# Reading side-chain substitutions in a nanobody against a bacterial isomerase

The target was 2-(1,2-epoxy-1,2-dihydrophenyl)acetyl-CoA isomerase from Actinomycetes, possibly a single domain of it. Its site consisted mostly of loops, with some strand and helix residues, and mixed hydrophobic side chains with polar and charged ones.

Target sequence: MATTVDVVDDGCVRTLVMNGPMSLNSLAESTANALHDQIQMAERDENIHAIVLTGAGEHFSAGGDAEGVLSAHGPSDDDAILRFMRAYQRAARAVWESPLPIIAAVSGVAYGGAFNLAIACDLVVCSRSARFCQVFLRRGLVPDFGGAFILPRIVGMQRAKELILLADEIDAVAAYDLGFVNVVVDTPDQARSHAQGLAHRISAESRLAVSLTKKLLHQSASGSFPSALELEALSQTLVLGSDKARSAFEAFRER

The binder was a 120-residue nanobody with three binding loops, CDR1 to CDR3, on a supporting framework.

Starting sequence: EVQLVESGGGLVQPGGSLTLSCAASGFTTRIYSMAWYRQAPGKKRELVAGVVLDGYTKYMDSVKGRFTISRDNAKNSVYLQMNSLRAEDTAVYYCAAVGISEDFGPMEYWGQGTLVTVSS

A model of the two together, with the target as the first chain:
Amino acid sequence: MATTVDVVDDGCVRTLVMNGPMSLNSLAESTANALHDQIQMAERDENIHAIVLTGAGEHFSAGGDAEGVLSAHGPSDDDAILRFMRAYQRAARAVWESPLPIIAAVSGVAYGGAFNLAIACDLVVCSRSARFCQVFLRRGLVPDFGGAFILPRIVGMQRAKELILLADEIDAVAAYDLGFVNVVVDTPDQARSHAQGLAHRISAESRLAVSLTKKLLHQSASGSFPSALELEALSQTLVLGSDKARSAFEAFRER
Amino acid sequence: EVQLVESGGGLVQPGGSLTLSCAASGFTTRIYSMAWYRQAPGKKRELVAGVVLDGYTKYMDSVKGRFTISRDNAKNSVYLQMNSLRAEDTAVYYCAAVGISEDFGPMEYWGQGTLVTVSS
């Protein structure tokens, strides 16, 4: 009944598939916990270098299942509500803070928390069928999955307010133009394949270098230029001492 | 406005039968899935049976062979034929539909519920 998170590996790339055939891949509490756990397992597995996050079938996810949780625990159960919110927050943190690159493959609906989960990923590939909506206010809710933090950092504060306060649905082309979708392709299968292709391309690079590069990009949003340069110098020092950097220099000289 | 209206609940003796019906309105596209849930007093709501637009069905283990879900896509309706009813089937039965509305978009929508009581 609840959406599961299925794992499919292809070499160094782990694909996490939200699979809820009855619910448009809605995000149950157990779904959020499974996302968190599978991302952590991927981080601990030295053979996994990148993650693709997607939905089964024609849709990414309809978003959070707050109505289902409230109905299962009665009309007012603050402990249960807080528990599912903490599960959502752990999943959002797992995606945002992962040392692994995470690429979303989005088709069909990506609403509410699912929208915010997708843009928490490092790259977003979508098919032309993708529909994005910060639907929260229409349901009497506030944004979750870190959306109020993430979205303005990608599209700017004025566009984030427009998307969130007006809660209009936008399509794949608008999402690309706003800058939170990197690639638009024709079909859901093509979106997943394209995302997996990008994940494989990144996986060919040093795992350490990729992780530190992601950290440098994220730290720039909140730090000073001098502090960014210090992290850069330390990060570069670590990667220059690695076997991967030495192998790349040796290969370059032989060309 | 999305509405799900259940009917067919009532009092029935053990071993008897009931048919629950749910009619849905207010969706802008074809309904993705329809399902019946139930909730007995003091228990969590649980899926009884569900059917997806492509025909996929799912039943909870305790009702397999006794209950049959069906849907009529032209009427946006779902039916639950309940046979060989037992006391433990006593609950409020809720219709649920996953679909898209103009006002709220894609989500799971719920009816008000219909009471089924199985007692001697």
């Amino acid at each position: 009944m609840a959406t599961t998170v299925d794992v499919v590996d292809d070499g160094c790339v782990r694909t996490l598939v939200m699979n809820g055939p009855m619910s448009l891949n809605s995000l149950a509490e157990s779904t959020a916990n499974a996302l968190h756990d599978q991302i952590q397992m991927a981080e601990r597995d030295e053979n996994i270098h990148a993650i693709v996050l997607t939905g089964a079938g024609e849709h990414f996810s309809a978003g959070g299942d707050a109505e289902g949780v409230l109905s299962a625990h009665g009309p007012s159960d603050d402990d249960a509500i807080l528990r599912f919110m903490r599960a959502y927050q752990r999943a959002a943190r797992a995606v945002w803070e992962s040392p692994l690159p995470i690429i979303a493959a989005v088709s069909g609906v990506a609403y509410g928390g699912a929208f915010n989960l997708a843009i928490a990923c490092d790259l977003v590939v979508c098919s032309r069928s993708a529909r994005f909506c910060q639907v929260f206010l229409r349901r009497g809710l506030v944004p979750d999955f870190g959306g109020a933090f993430i979205l303005p950092r990608i599209v700017g504060m004025q566009r984030a307010k427009e998307l969130i306060l007006l809660a209009d649905e936008i399509d794949a082309v608008a999402a690309y133009d706003l800058g939170f979708v990197n690639v638009v392709v024709d079909t859901p299968d093509q979106a997943r394949s394209h995302a997996q292709g990008l994940a494989h391309r990144i996986s060919a690079e040093s795992r350490l270098a990729v992780s530190l590069t992601k950290k440098l990009l994220h730290q720039s949003a909140s730090g000073s230029f001098p502090s960014a340069l210090e992290l850069e110098a330390l990060s570069q020092t670590l990667v220059l001492g690695s076997d991967k950097a030495r192998s790349a220099f040796e290969a370059f000289r032989e060309r | 406005e999305v509405q799900l209206v259940e009917s067919g609940g009532g009092l029935v003796q053990p071993g008897g039968s009931l048919t629950l019906s749910c009619a849905a309105s207010g969706f802008t596209t074809r309904i993705y899935s329809m399902a019946w849930y139930r909730q007995a007093p003091g228990k969590k709501r649980e899926l009884v049976a569900g059917v997806v637009l492509d025909g996929y069905t799912k039943y909870m283990d305790s009702v397999k062979g006794r209950f049959t879900i069906s849907r009529d896509n032209a009427k946006n309706s779902v039916y639950l034929q309940m046979n060989s009813l037992r006391a433990e089937d006593t609950a409020v039965y809720y219709c649920a539909a996953v679909g898209i509305s103009e006002d709220f978009g894609p989500m799971e929508y719920w009816g008000q519920g219909t009471l089924v009581t199985v007692s001697s």

Numbering runs sequentially along each chain and follows no antibody scheme. Every structure, and every gain, loss or tie in binding, was a computational estimate and not a measurement. Each round modified the running best, initially the starting design.

## CDR1 and CDR2 around target Met22

Round 1 combined p.Ala35Asp in CDR1 with p.Val52Ile in CDR2. Binder Ala35 had no stable contact, while Val52 rested against target Met22. The variant was predicted to lose affinity and could not be placed reliably on the target. A charge or extra bulk near the hydrophobic methionine may have been unwelcome.

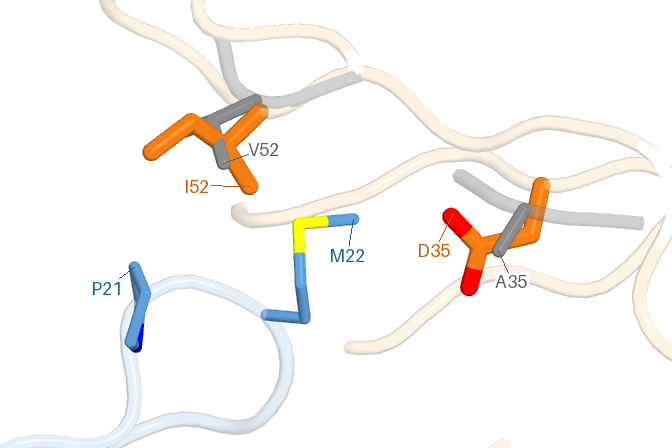
The p.Ala35Asp and p.Val52Ile substitutions, with old side chains gray, new ones orange, and target Pro21 and Met22 blue. Dashes in these pictures mark polar contacts in a single prediction; a bond that most other predictions lack is treated as absent in the text.

Round 2 paired p.Ser33Gly in CDR1 with p.Val52Ile. Both original residues touched target Met22, and the serine also hydrogen-bonded to its backbone. Against the running best, the pair likely lost on computed binding, and its position was uncertain. Glycine lacks serine's hydroxyl, although the isoleucine shared with round 1 could also have been responsible.

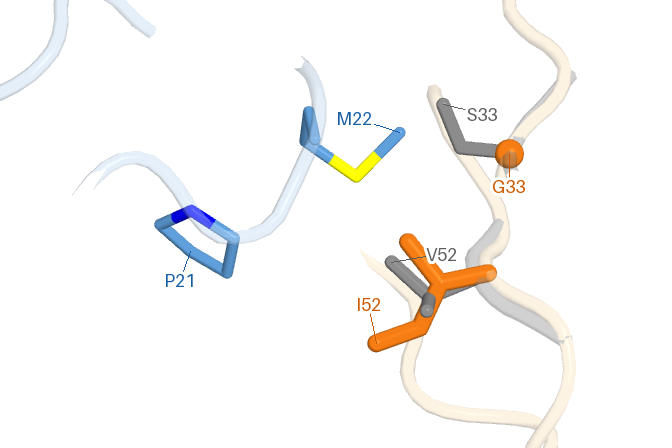
The p.Ser33Gly and p.Val52Ile variant, overlaid on the earlier pose beside target Pro21 and Met22.

Round 3 made p.Gly50Ala in CDR2, where the glycine grazed target Met22. What this produced was weaker predicted binding, with no dependable bound structure. Since alanine adds only a methyl group, the position may have needed glycine's small size or backbone freedom.

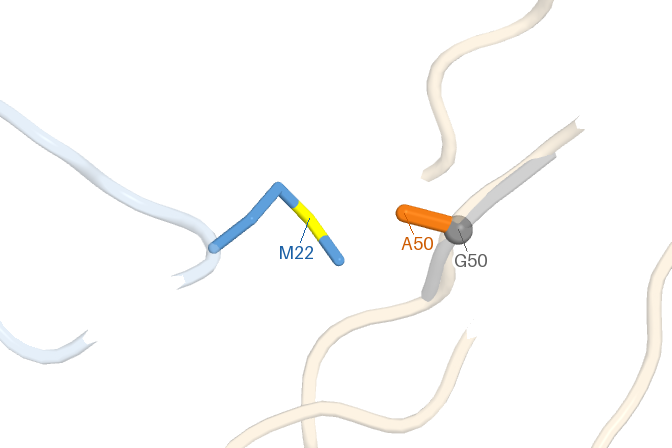
The p.Gly50Ala variant, overlaid on the earlier pose beside target Met22.

## CDR3 and the target's arginines

Round 4 made p.Met107Ile in CDR3, replacing a methionine that lay against target Arg139. The modelled strength of binding shrank, and the new contacts could not be established. Isoleucine branches close to the backbone and perhaps followed the long arginine side chain less easily than flexible methionine.

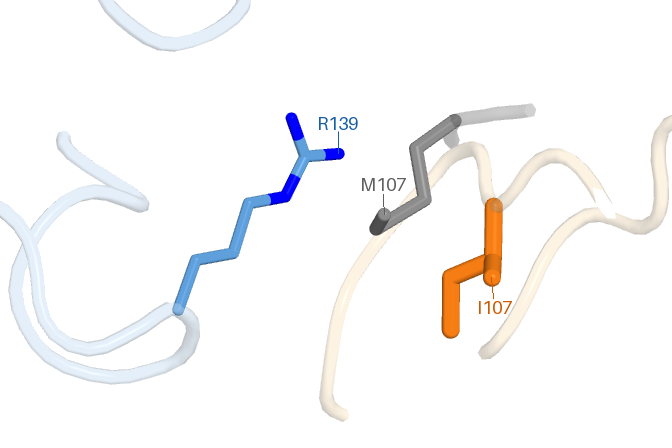
The p.Met107Ile substitution beside target Arg139.

Round 5 combined p.Val98Ala and p.Pro106Ile in CDR3. The valine touched target Ser23 and Leu24. The proline met target Ala62, Val109 and Tyr111, and its backbone hydrogen-bonded to Arg139. The variant was expected to lose affinity and had no convincing placement. Trimming the valine may have cost hydrophobic contact, but the two effects were inseparable.

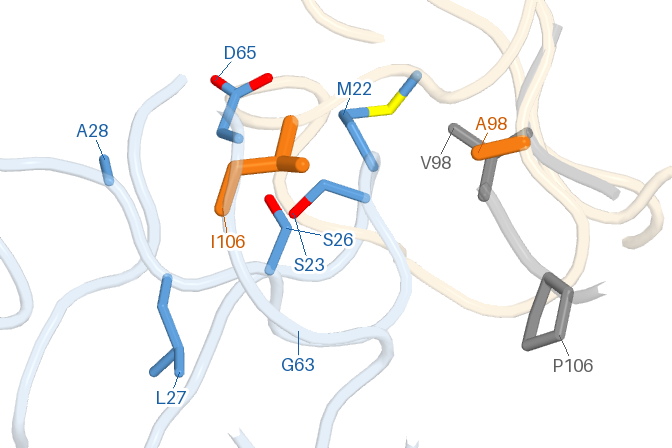
The p.Val98Ala and p.Pro106Ile variant, overlaid on the earlier pose near target Met22, Ser23 and Asp65.

Round 6 joined p.Asp54Ser in CDR2 with p.Phe104Leu in CDR3. The aspartate had no lasting contact, while the phenylalanine leaned on target Arg138 and made a backbone hydrogen bond to Arg139. The pair likely won on predicted binding and became the running best. Binder Ser54 found no steady partner, and Leu104 kept only the backbone bond, so the contacts did not explain the gain.

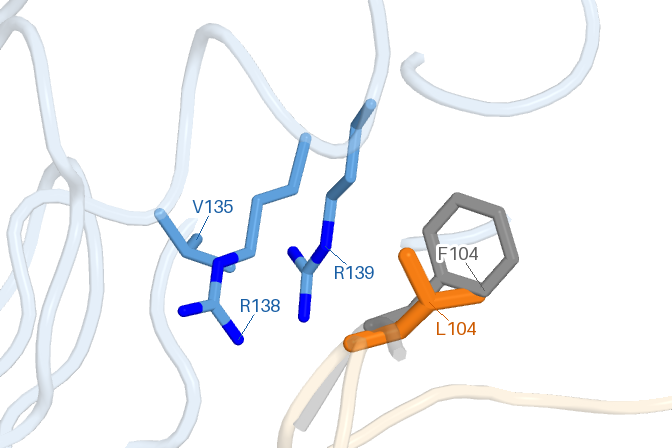
The p.Phe104Leu substitution beside target Val135, Arg138 and Arg139.

## Binder Tyr32 and target Leu24

Round 7 introduced p.Tyr32Met in CDR1 with p.Leu104Asp. The tyrosine touched target Leu24, and the leucine's backbone bonded to target Arg139. What the pair produced was much weaker predicted binding, without a trustworthy pose. Losing the aromatic ring or adding a charge could have been costly; a nearby arginine does not guarantee aspartate a salt bridge.

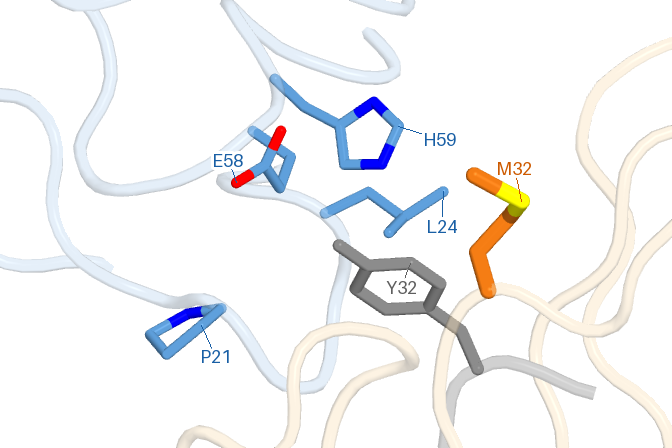
The p.Tyr32Met substitution among target Pro21, Leu24, Glu58 and His59.

Round 8 made p.Tyr32Leu and p.Val98Glu. Both original side chains met target Leu24, and the valine also met Ser23. The computed strength of binding shrank sharply, leaving the contacts unresolved. Burying glutamate against a leucine would carry a dehydration cost, possibly compounded by the missing ring.

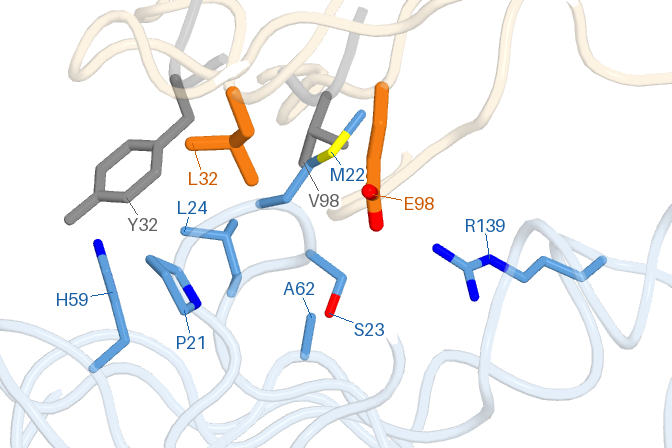
The p.Tyr32Leu and p.Val98Glu substitutions near target Ser23, Leu24 and His59.

Round 9 coupled p.Tyr32Ile with p.Val51Trp in CDR2. The tyrosine lay against target Leu24, while the valine only brushed target Met22. The variant was predicted to lose a great deal of affinity, and no reliable arrangement emerged. Bulky tryptophan may have distorted CDR2, or isoleucine may have replaced the flat ring poorly.

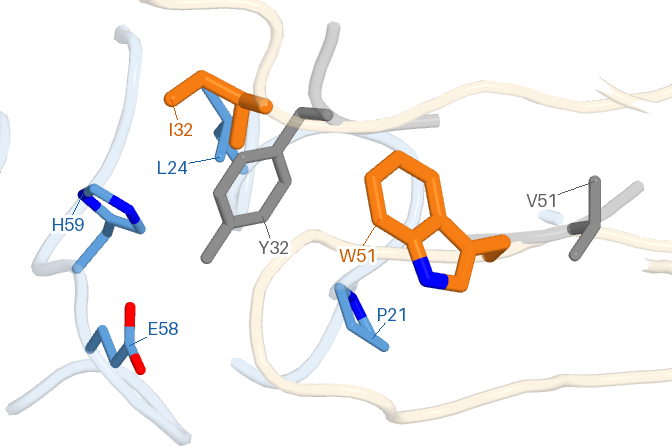
The p.Tyr32Ile and p.Val51Trp substitutions with target Pro21, Leu24, Glu58 and His59.

## CDR3 and CDR2 along target Asn19 to Leu24

Round 10 combined p.Gly105Leu and p.Pro106Ile in CDR3. The glycine skimmed target Tyr111 and Arg139, while the proline contacted target Ala62, Val109 and Tyr111 and bonded through its backbone to Arg139. Against the running best, the pair likely won by a wide margin on predicted binding, and both substitutions were carried forward.

The nanobody shifted on the target. Its Ile106 settled against target Ser23 and Leu24, while its Leu105 scarcely reached target Arg139. Binder framework residues Tyr37 and Leu47 picked up target Met1 and Met22, respectively. Binder Ser54 gained a hydrogen bond to target Glu58, and binder Val98 let go of target Leu24.

Replacing glycine and proline changes the shapes a backbone can take, so a reshaped loop plausibly allowed the new fit. Because p.Pro106Ile also appeared in the predicted loss of round 5, it could not be credited alone.

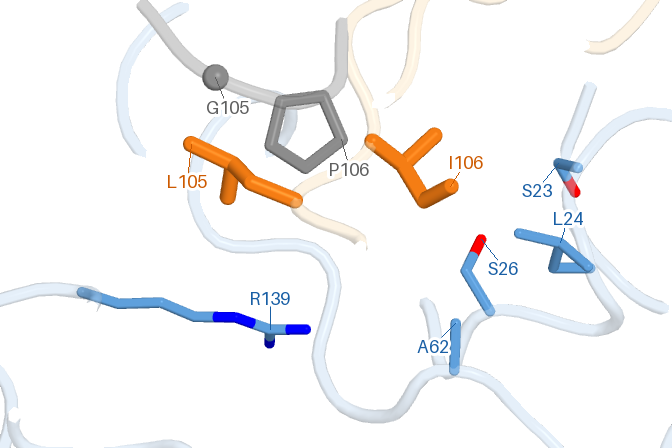
The p.Gly105Leu and p.Pro106Ile substitutions near target Ser23, Leu24 and Arg139, with the old binder overlaid on the new pose.

Round 11 made p.Lys58Gln in CDR2. The lysine hydrogen-bonded to target Asn19 and touched Pro21. What this produced was tighter predicted binding, and the variant became the running best. Glutamine kept both contacts, while binder Tyr56 gained target Glu58 and binder Leu47 lost target Met22. A neutral amide may have supplied the hydrogen bond without the cost of partly burying a charge.

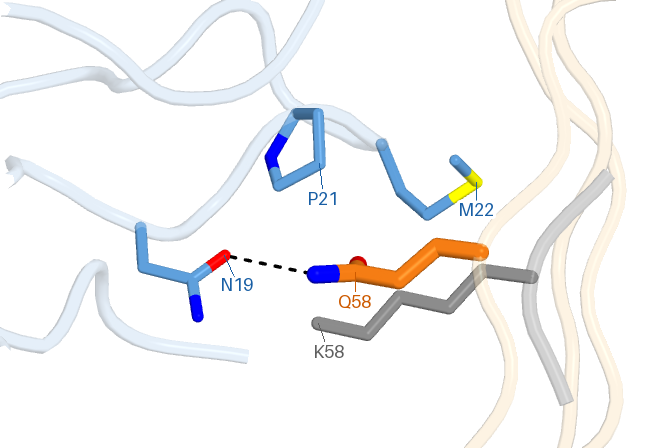
The p.Lys58Gln substitution beside target Asn19, Pro21 and Met22.

## The surfaces around target His59 and Tyr111

Round 12 paired p.Tyr32His with p.Val52Leu. The tyrosine now lay against target Met22 and Leu24 and hydrogen-bonded to His59, while the valine still touched Met22. The modelled strength of binding shrank greatly.

Binder His32 touched target Leu24 and His59 but lacked the hydrogen bond and the Met22 contact. Binder Leu52 reached target Pro21, Met22 and Glu58. Elsewhere, binder Val98 traded target Ser23 for Leu24, binder Ile100 also met Leu24, and binder Leu104 reached target Cys133. Binder Tyr37 and Tyr56 lost target Met1 and Glu58, respectively. The added contacts apparently did not make up for those lost.

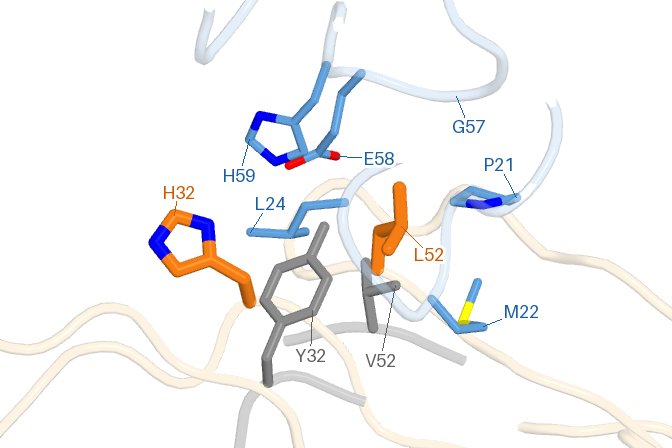
The p.Tyr32His and p.Val52Leu substitutions among target Pro21, Met22, Leu24, Glu58 and His59.

Round 13 made p.Leu104Asp and p.Leu105Val. Binder Leu104 by then covered target Val109 and Tyr111 and retained its backbone bond to Arg139, which binder Leu105 only grazed. The variant was expected to lose much of its affinity, and its placement was unclear. A short, charged aspartate probably suited that hydrophobic patch poorly, though the valine may have contributed.

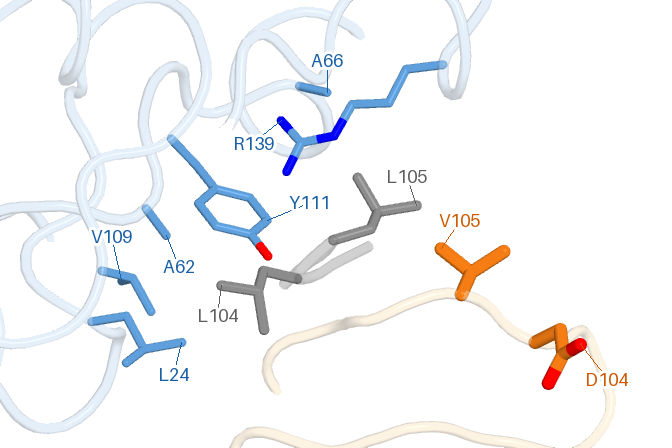
The p.Leu104Asp and p.Leu105Val variant, overlaid on the earlier pose near target Val109, Tyr111 and Arg139.

Round 14 combined p.Tyr32Phe and p.Ser33Thr. The tyrosine engaged target Met22, Leu24 and His59, while the serine touched Met22 and bonded to its backbone. Against the running best, the pair likely lost heavily on computed binding, with no credible pose. Phenylalanine lacks the hydroxyl that presumably bonded to target His59, and threonine's methyl may have crowded Met22.

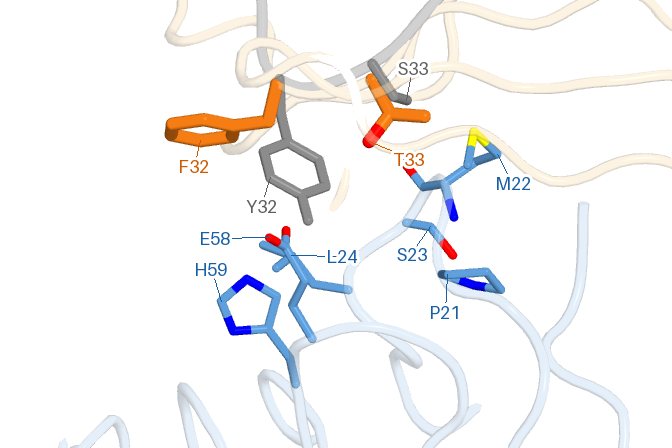
The p.Tyr32Phe and p.Ser33Thr variant, overlaid on the earlier pose near target Met22, Leu24 and His59.

Round 15 joined p.Tyr32Phe with p.Leu104Gly. The tyrosine had the same partners, and the leucine engaged target Val109, Tyr111 and Arg139. What the pair produced was far weaker predicted binding, and its contacts could not be assigned. Removing a hydroxyl and a whole hydrophobic side chain may have loosened two patches at once.

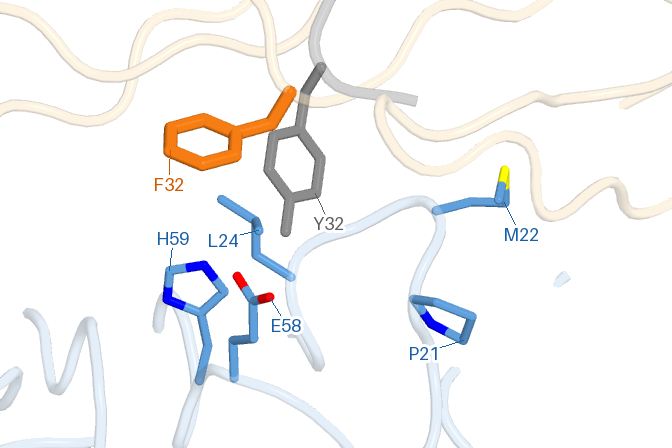
The p.Tyr32Phe substitution beside target Met22, Leu24 and His59.

## The interface as a whole

The overall best design came from round 11 and carried p.Asp54Ser, p.Lys58Gln, p.Phe104Leu, p.Gly105Leu and p.Pro106Ile. It was predicted to bind far better than the start, with a confidently modelled interface.

Final sequence: EVQLVESGGGLVQPGGSLTLSCAASGFTTRIYSMAWYRQAPGKKRELVAGVVLSGYTQYMDSVKGRFTISRDNAKNSVYLQMNSLRAEDTAVYYCAAVGISEDLLIMEYWGQGTLVTVSS

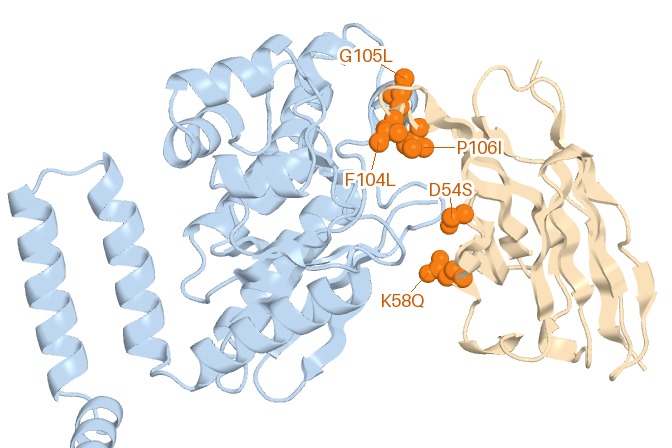
The whole final complex, with the target pale blue, the binder pale orange and side chains that differ from the start as orange spheres.

The predictions favored surrounding target Met22 with binder Tyr32 and the compact Ser33, Ala35 and Val52. In CDR2 they favored neutral polar side chains, with Gln58 bonding to target Asn19, Ser54 bonding to target Glu58, and Tyr56 lying across target Pro21, Gly57 and Glu58.

In CDR3, the favored design had aliphatic residues at positions 104 to 106, placing Leu104 on target Val109 and Tyr111 and Ile106 on target Ser23 and Leu24. Binder Asp103 formed a salt bridge with target Arg138, and the loop's backbone hydrogen-bonded to Arg139. Binder Tyr37, Val98, Glu108 and Trp110 gathered around target Met1.

The predictions disfavored alanine at binder position 50 and isoleucine at 107, each tested alone in the starting design. They also disfavored every variant that replaced binder Tyr32, Ser33 or Val98, enlarged Val52, or put aspartate or glycine at 104, although those substitutions always came in pairs and their individual costs remained uncertain.